A nanobody against the prophage regulator AlpA

The surface this nanobody covers is a helical face of its target, together with a neighbouring patch of loop and strand. The target is AlpA, the prophage CP4-57 regulatory protein from Pseudomonadota. Every structure and every effect on binding here comes from a computer prediction, with nothing measured.

Here is the target: MANNFSNFGKLPIGGYIRQSQLIPDIVPFSSATLWRKVKTGEFPAPVKLSERITAWEVNAVREWLDSRKGA

And here is the starting nanobody: QVQLVESGGGLVQAGGSLRLSCAASRSDINIIIMGWYRQAPGKQRELVADILNDGNPDYADSVKGRFTIARDNAKNTAYLQMNSLKPEDTAVYYCNALLLEGGVYDLWGQGTQVTVSS

Computed backbone of the complex, before any changes:
Amino acid sequence: MANNFSNFGKLPIGGYIRQSQLIPDIVPFSSATLWRKVKTGEFPAPVKLSERITAWEVNAVREWLDSRKGA
Amino acid sequence: QVQLVESGGGLVQAGGSLRLSCAASRSDINIIIMGWYRQAPGKQRELVADILNDGNPDYADSVKGRFTIARDNAKNTAYLQMNSLKPEDTAVYYCNALLLEGGVYDLWGQGTQVTVSS
């Protein structure tokens, strides 16, 4: 049985997560590190789900995490 | 729309000081990061300093201890105090802001020349 949660916390199989769900539990960033990496393109940018809701696609976060595993 | 209004550049002798200012044309927008990059002739643009809306600053190693960045969130304005200036600080300094307004956007000022003579 495969578990699709990430090794850096409980990343859902799909959907979206907010900043408070993402750091520090899923990725070990401060808020400062997160936004600076978004700015430089080193971390995926969020998407807007509504006028007041900004979130990251889980699949984008997973792809980023997977890119850290290889050598 | 939104513009960054820059001021404070100029010519100064080595060891001198300058203060740059950068004000967003609207105060009702969410600016996550404000800061400065600089570009000398024939070089790539490089980060000088930036500051998050929570006041968390970051500096290039070459300016640590000499430059101080601050921001006034009520005015969406940032300030760069540049002390102990060196000829290698000579560059065009560009204000930059990361906005979160419907999406994530980079906004750039038109640049201001800083020239440090020996």
């Amino acid at each position: 049985m495969a578990n699709n949660f990430s090794n850096f916390g409980k990343l859902p199989i799909g959907g979206y997560i907010r900043q408070s769900q993402l750091i520090p539990d899923i990725v070990p960033f401060s808020s400062a590190t997160l936004w600076r990496k978004v700015k430089t393109g080193e971390f995926p940018a969020p998407v807007k789900l509504s006028e007041r809701i900004t979130a990251w696609e889980v699949n984008a976060v997973r792809e980023w995490l997977d890119s850290r595993k290889g050598a | 729309q939104v513009q960054l209004v820059e001021s404070g550049g100029g010519l100064v002798q080595a060891g001198g000081s300058l203060r740059l200012s950068c004000a967003a044309s609207r105060s009702d927008i969410n600016i996550i990061i404000m800061g400065w990059y600089r570009q000398a002739p024939g070089k790539q643009r490089e980060l000088v300093a930036d500051i998050l809306n929570d006041g968390n600053p970051d500096y290039a190693d070459s300016v640590k201890g000499r430059f101080t960045i601050a921001r006034d969130n009520a005015k969406n304005t940032a300030y760069l105090q540049m002390n102990s200036l060196k000829p290698e600080d000579t560059a065009v300094y560009y204000c930059n802001a990361l906005l979160l307004e419907g999406g994530v956007y980079d906004l750039w000022g038109q640049g201001t020349q800083v020239t440090v003579s020996s």

We number each chain sequentially, without an antibody numbering scheme. The target's helix presents the aromatic W35 and the positively charged R36 and K39. From the binder's CDR1, I32 rests against W35, while I33 lies across all three. In CDR2, D50 forms a salt bridge to target R36, N56 hydrogen-bonds to it, and L52 sits against target A32 and R36. In CDR3, N96, L98 and D106 surround target K39, while L100 and V104 reach the target's T54 and P46.

We begin with P57->T + G102->R, and this mutant ranks higher than the start. Binder position 57, in CDR2, only brushes target R36 before and after, and position 102, in CDR3, likewise only brushes target K48. These contacts don't explain the gain, and we can't credit either mutation alone. Both are carried forward.

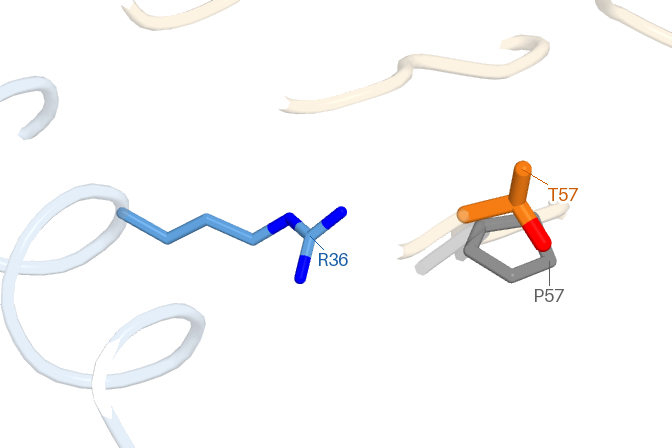
P57->T beside target R36, with the old side chain in gray, the new one in orange and target residues in blue. Throughout, dashed lines are the polar contacts of just the one model drawn; the description keeps to bonds found in a majority of the models.

D50->Y + L98->D is predicted to be very harmful. Binder D50 had paired with target R36, and binder L98 had leaned on target K39; now the nanobody can't be placed with confidence. Tyrosine removes a negative charge and aspartate replaces a nonpolar surface, so either could be responsible. Like every mutant that ranks lower, this one is dropped, and we return to the best design so far.

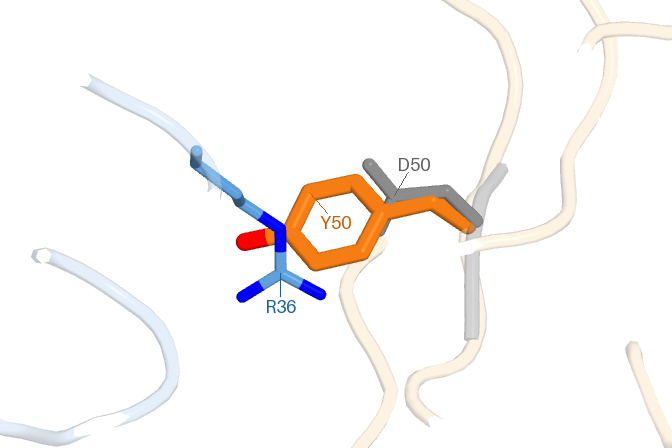
D50->Y laid onto the earlier design's pose, with target R36.

Next is V104->P in CDR3, which ranks lower. In the best design so far, the valine touches target V38, A45 and P46. Proline keeps V38 and A45 but loses P46. That lost contact may be the cost, or proline's ring may restrict the loop's backbone in an unhelpful way.

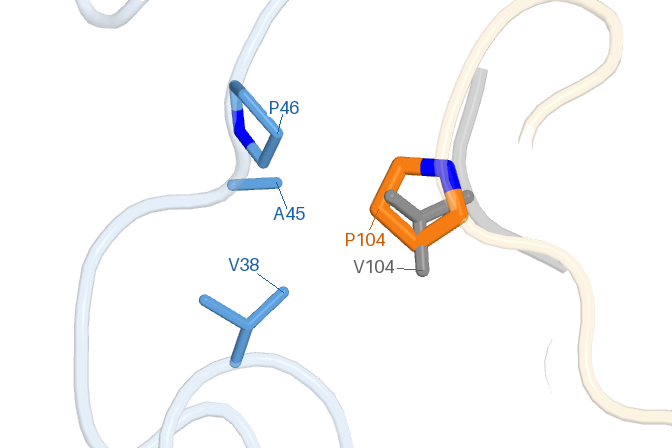
V104->P with target V38, A45 and P46.

With T57->Y + N96->W, the design ranks far lower. Binder T57 only grazed target R36, but N96 in CDR3 made a hydrogen bond to target K39, and the mutant has no reliable binding position. Tryptophan is bulky and has no side-chain oxygen to accept lysine's hydrogen bond. That makes it the likelier culprit, though the pair doesn't prove it.

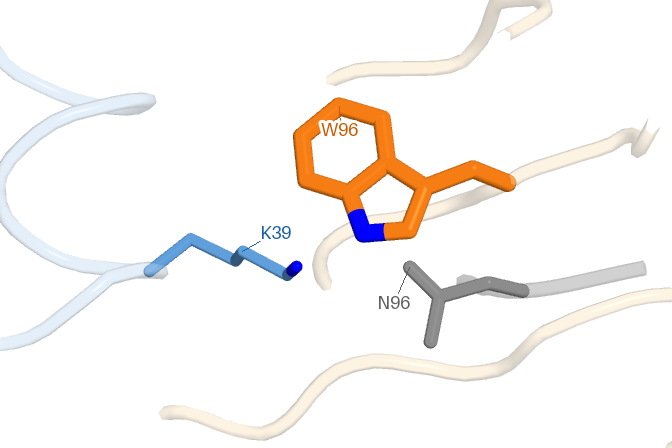
N96->W with target K39.

I33->E + L52->D is predicted to be strongly harmful. Binder I33 had spanned target W35, R36 and K39, and binder L52 had covered target A32; the prediction now settles on no clear complex. Acids might seem a natural match for a basic helix. But arginine and lysine have long hydrocarbon stems, and alongside tryptophan and alanine these probably make a patch better suited to nonpolar partners.

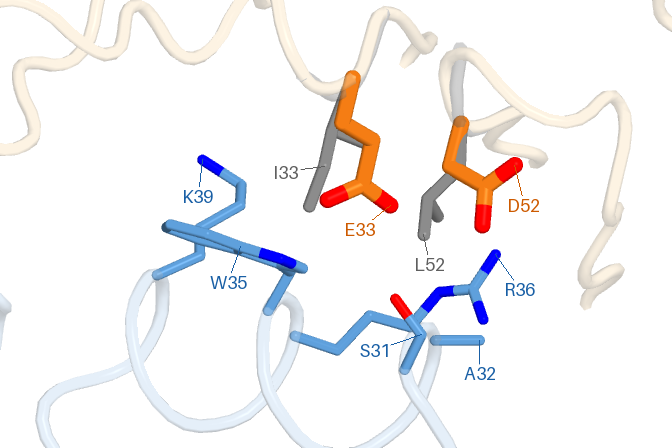
I33->E + L52->D laid onto the earlier pose, with target S31, A32, W35, R36 and K39.

Now take I32->T + N56->S, which ranks far lower. Binder I32 lay against target W35, while binder N56 touched target A32 and hydrogen-bonded to R36. With the replacements, the docking becomes uncertain. Threonine offers the ring less nonpolar surface, and serine may be too short for the hydrogen bond, but we can't separate these effects.

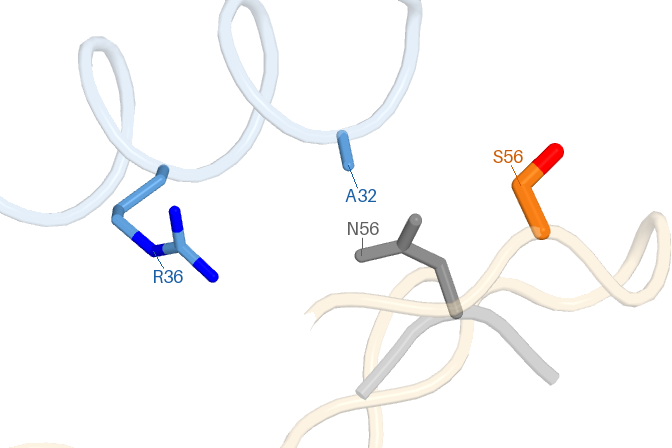
N56->S with target A32 and R36.

The CDR2 pair D54->E + G55->E is predicted to be harmful. Neither position holds a consistent contact with the target, before or after. Elsewhere, however, binder N56 loses its hydrogen bond to target R36, and the binder's framework residue Y37 loses touch with target K39. The effect looks indirect, perhaps because glycine permits a turn that glutamate makes less easily.

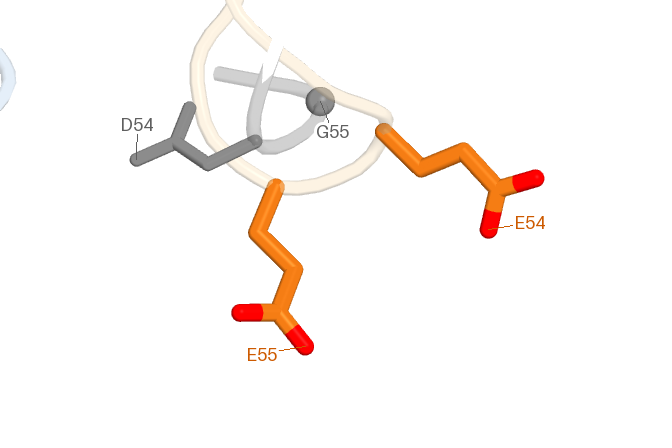
D54->E + G55->E, with the old binder laid onto the new pose and no target residue near enough to draw.

I33->T + D58->M ranks lower. Where the binder's isoleucine covered target W35, R36 and K39, threonine merely skims K39. Methionine at binder position 58 makes fuller contact with target R36 than aspartate did. A reasonable reading is that this added contact can't make up for uncovering the helix.

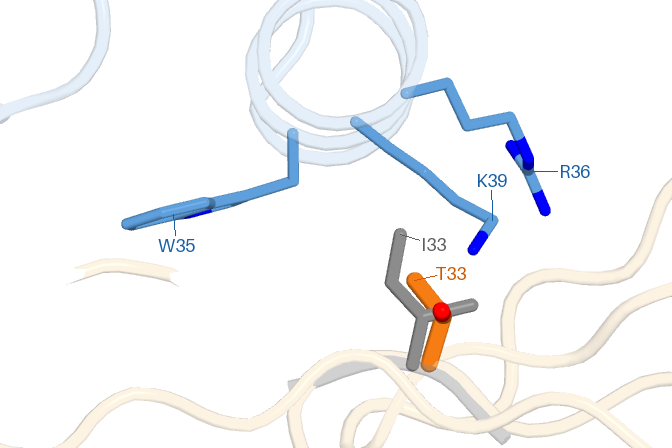
I33->T with target W35, R36 and K39.

On its own, D50->W is predicted to be very harmful. The salt bridge to target R36 goes, and so does any convincing placement of the nanobody. This time we can pin the damage on binder position 50, although tryptophan changes both charge and size.

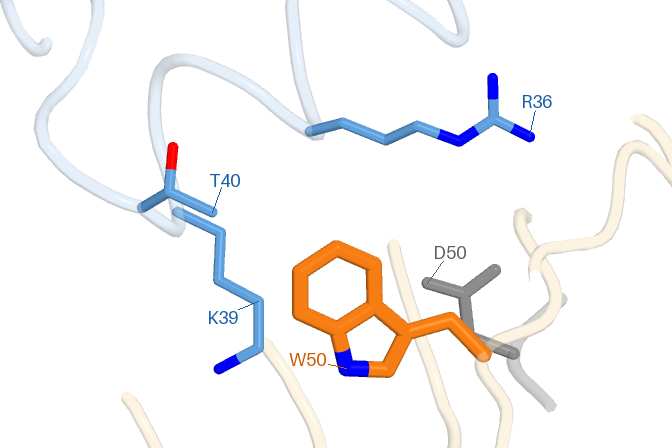
D50->W with target R36, K39 and T40.

For D50->E + E101->D, the design ranks lower. The longer glutamate at binder position 50 still pairs with target R36 and now bridges to K39 too, while binder position 101 stays at the fringe of target K48. The binder also gains a hydrogen bond from Y37 to target K39, and contacts from L52 to target W35 and D58 to target R36. Yet binder D106 loses its salt bridge to K39. Glutamate may be competing for that lysine; in any case, new contacts need not mean a better design.

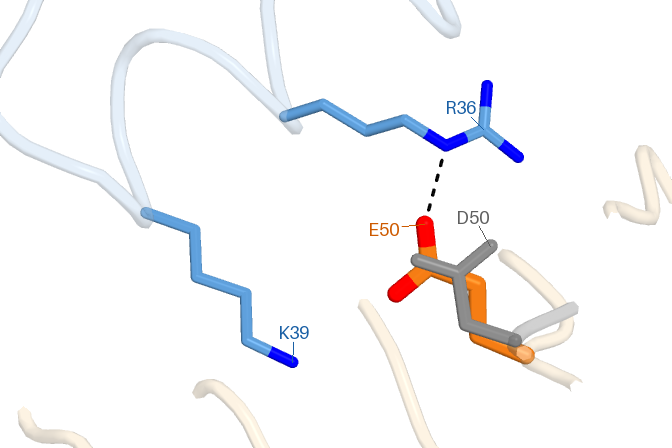
D50->E with target R36 and K39.

L52->Q + V104->I ranks far lower. Binder L52 had rested on target A32, and binder V104 on target V38, A45 and P46, but the mutant gives no trustworthy arrangement to compare. Glutamine brings a polar amide to a nonpolar contact, and isoleucine adds bulk near the target's loop. Either or both could matter.

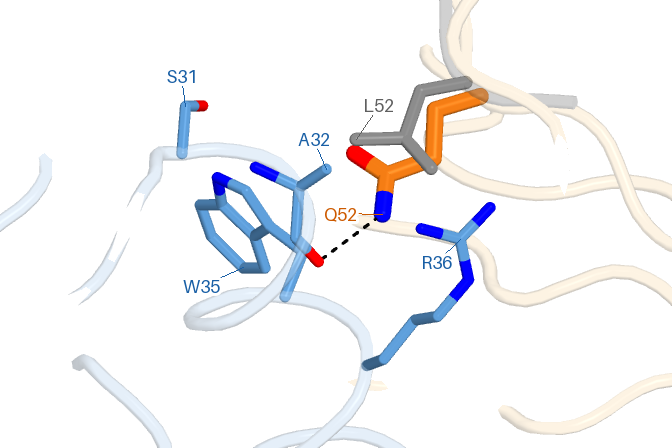
L52->Q with target S31, A32, W35 and R36.

Then we have I32->L + D58->W, predicted to be severely harmful. Beforehand, binder I32 met target W35 and binder D58 lightly touched target R36; afterwards, the nanobody's position is in doubt. Leucine keeps the nonpolar character but moves the branch point, while tryptophan puts a large ring in place of an acid near arginine. We can't tell which does the damage.

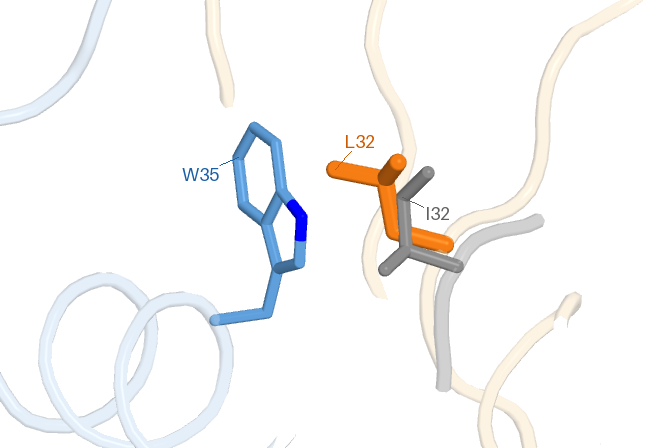
I32->L with target W35.

The single mutation D50->S ranks far lower. Serine can't form the salt bridge to target R36, and no well-defined complex emerges. Since a small side chain fails here as the large tryptophan did, crowding alone is a poor explanation. The negative charge probably matters, which also fits the milder loss in the mutant carrying glutamate.

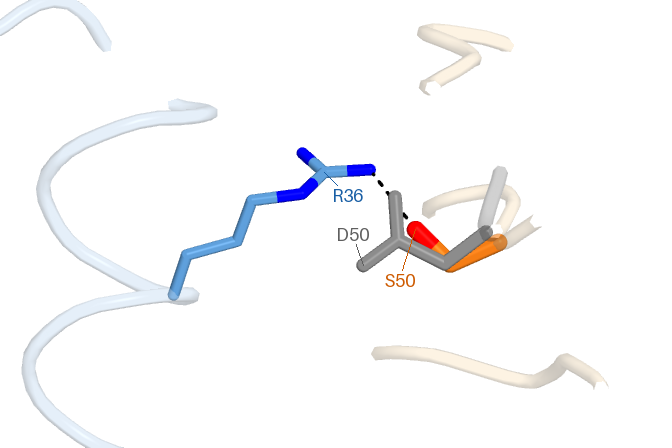
D50->S with target R36.

L98->F, in CDR3, is predicted to be helpful. Leucine touched target K39, and phenylalanine keeps that contact while extending to target V38. The broader ring plausibly covers the valine and the lysine's stem more completely. The gain comes even though binder Y37 leaves target K39 and binder V104 leaves target P46. F98 joins T57 and R102 in the best design so far.

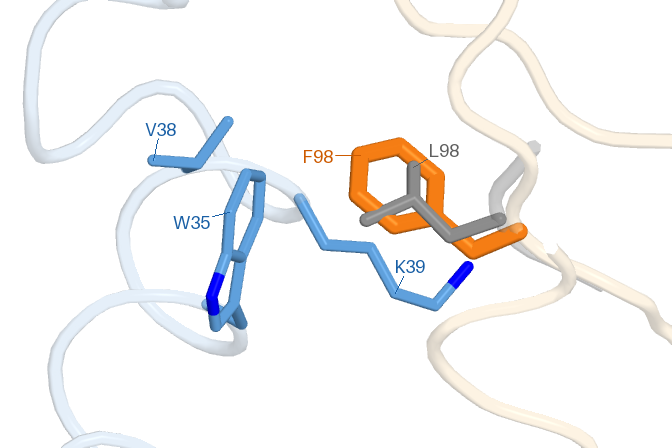
L98->F with target W35, V38 and K39.

On that background, N53->D + V104->P ranks lower. Binder position 53, in CDR2, has no lasting target contact in either form. At binder position 104, contact shifts from target V38 to A45, and binder L100 comes away from target T54. Proline may again be distorting CDR3, though the new aspartate could contribute.

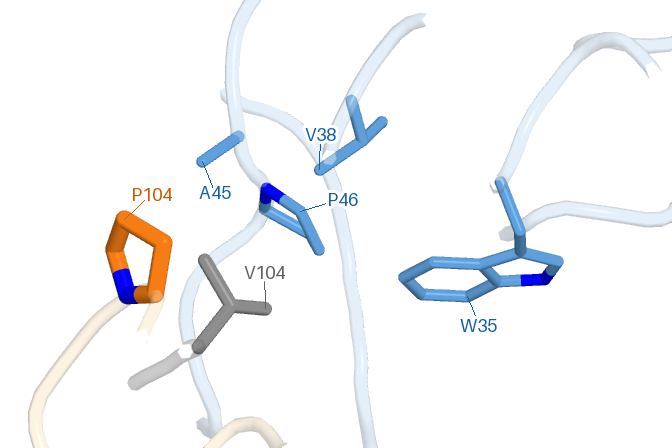
V104->P with target W35, V38, A45 and P46.

D50->W + D106->E is predicted to be very harmful. These binder aspartates made the salt bridges to target R36 and K39, respectively, and the mutant has no dependable fit on the target. Because D50->W was already very damaging alone, we learn little about whether glutamate could serve at position 106.

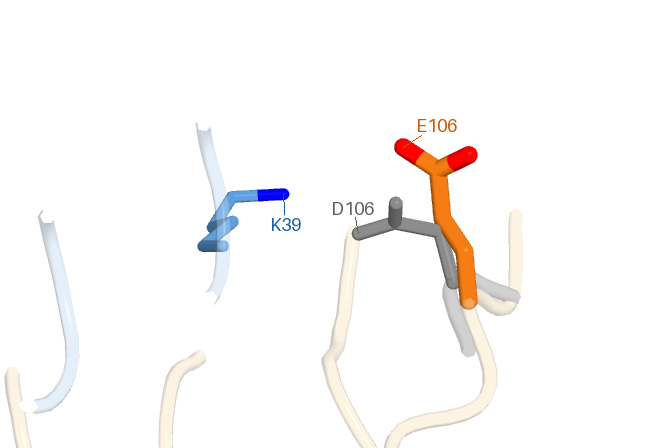
D106->E laid onto the earlier pose, with target K39.

With L99->V + G103->L, both in CDR3, the design ranks higher. Binder position 99 makes no regular target contact either way, and the new L103 only just reaches target V47, where glycine had no steady partner. The larger changes are in their neighbours: binder L100 gains contact with target W35, and binder R102 forms a backbone-to-backbone hydrogen bond with target K48, while binder V104 lets go of target V38. The pair seems to reseat the loop against the target's strand, and both mutations are kept.

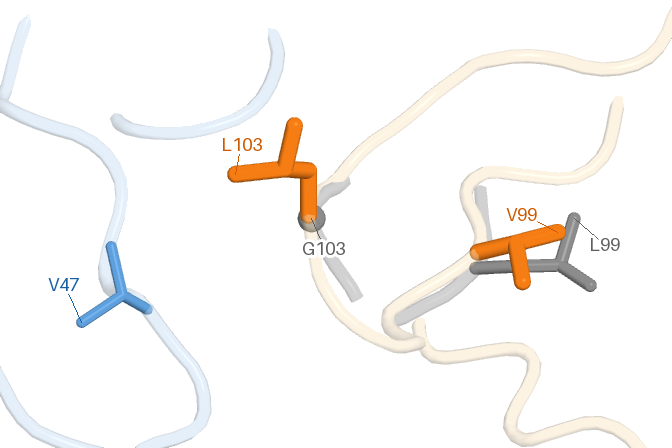
L99->V + G103->L with target V47.

I33->G ranks far lower. The binder's isoleucine lay across target W35, R36 and K39, and glycine, with no side chain, maintains none of those contacts. Added flexibility in CDR1 may play a part, but together with the glutamate and threonine mutants, this suggests a need for nonpolar bulk here.

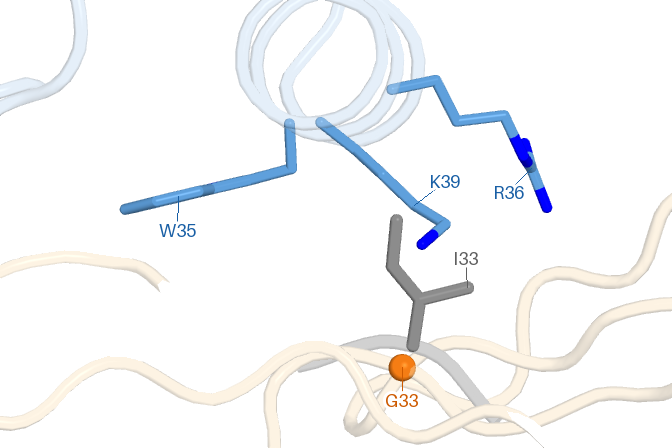
I33->G with target W35, R36 and K39.

The best design overall therefore carries P57->T + L98->F + L99->V + G102->R + G103->L. It ranks far higher than the start, and its interface is predicted with moderate confidence.

Here is its sequence: QVQLVESGGGLVQAGGSLRLSCAASRSDINIIIMGWYRQAPGKQRELVADILNDGNTDYADSVKGRFTIARDNAKNTAYLQMNSLKPEDTAVYYCNAFVLERLVYDLWGQGTQVTVSS

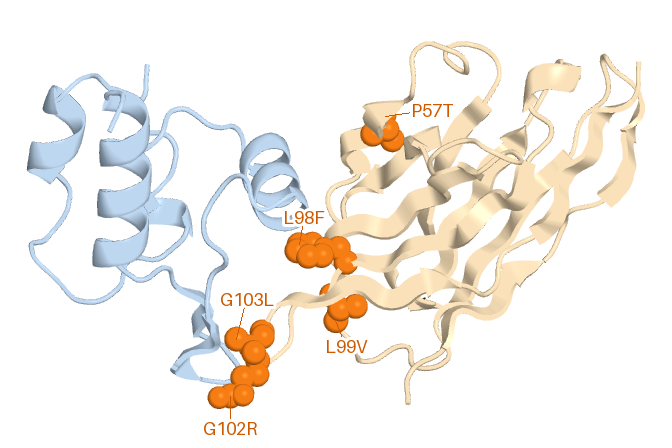
The whole final complex, with the target in pale blue, the binder in pale orange and the side chains that differ from the start as orange spheres.

So what does AlpA want from a binder? The predictions favor nonpolar cover over its helix, with polar partners for the charged tips. For the cover, they favor isoleucines at binder positions 32 and 33 against target W35, leucine at 52 over target A32, and phenylalanine at 98 across target V38 and K39. For the charges, they favor an aspartate and an asparagine each: binder D50 and N56 for target R36, and binder D106 and N96 for target K39. Single mutations support I33, D50 and F98 directly, while the others rest on contacts and paired changes.

Beside the helix, the predictions favor a CDR3 that lays the nonpolar L100 against target W35, K48 and T54 and brings the backbone of binder position 102 to the target's strand. They argue against removing the charge at binder position 50, stripping the side chain from 33, or putting proline at 104. More tentatively, they also discourage polar replacements at the nonpolar contacts, a bulky residue at binder position 96, and glutamates at 54 and 55 in CDR2.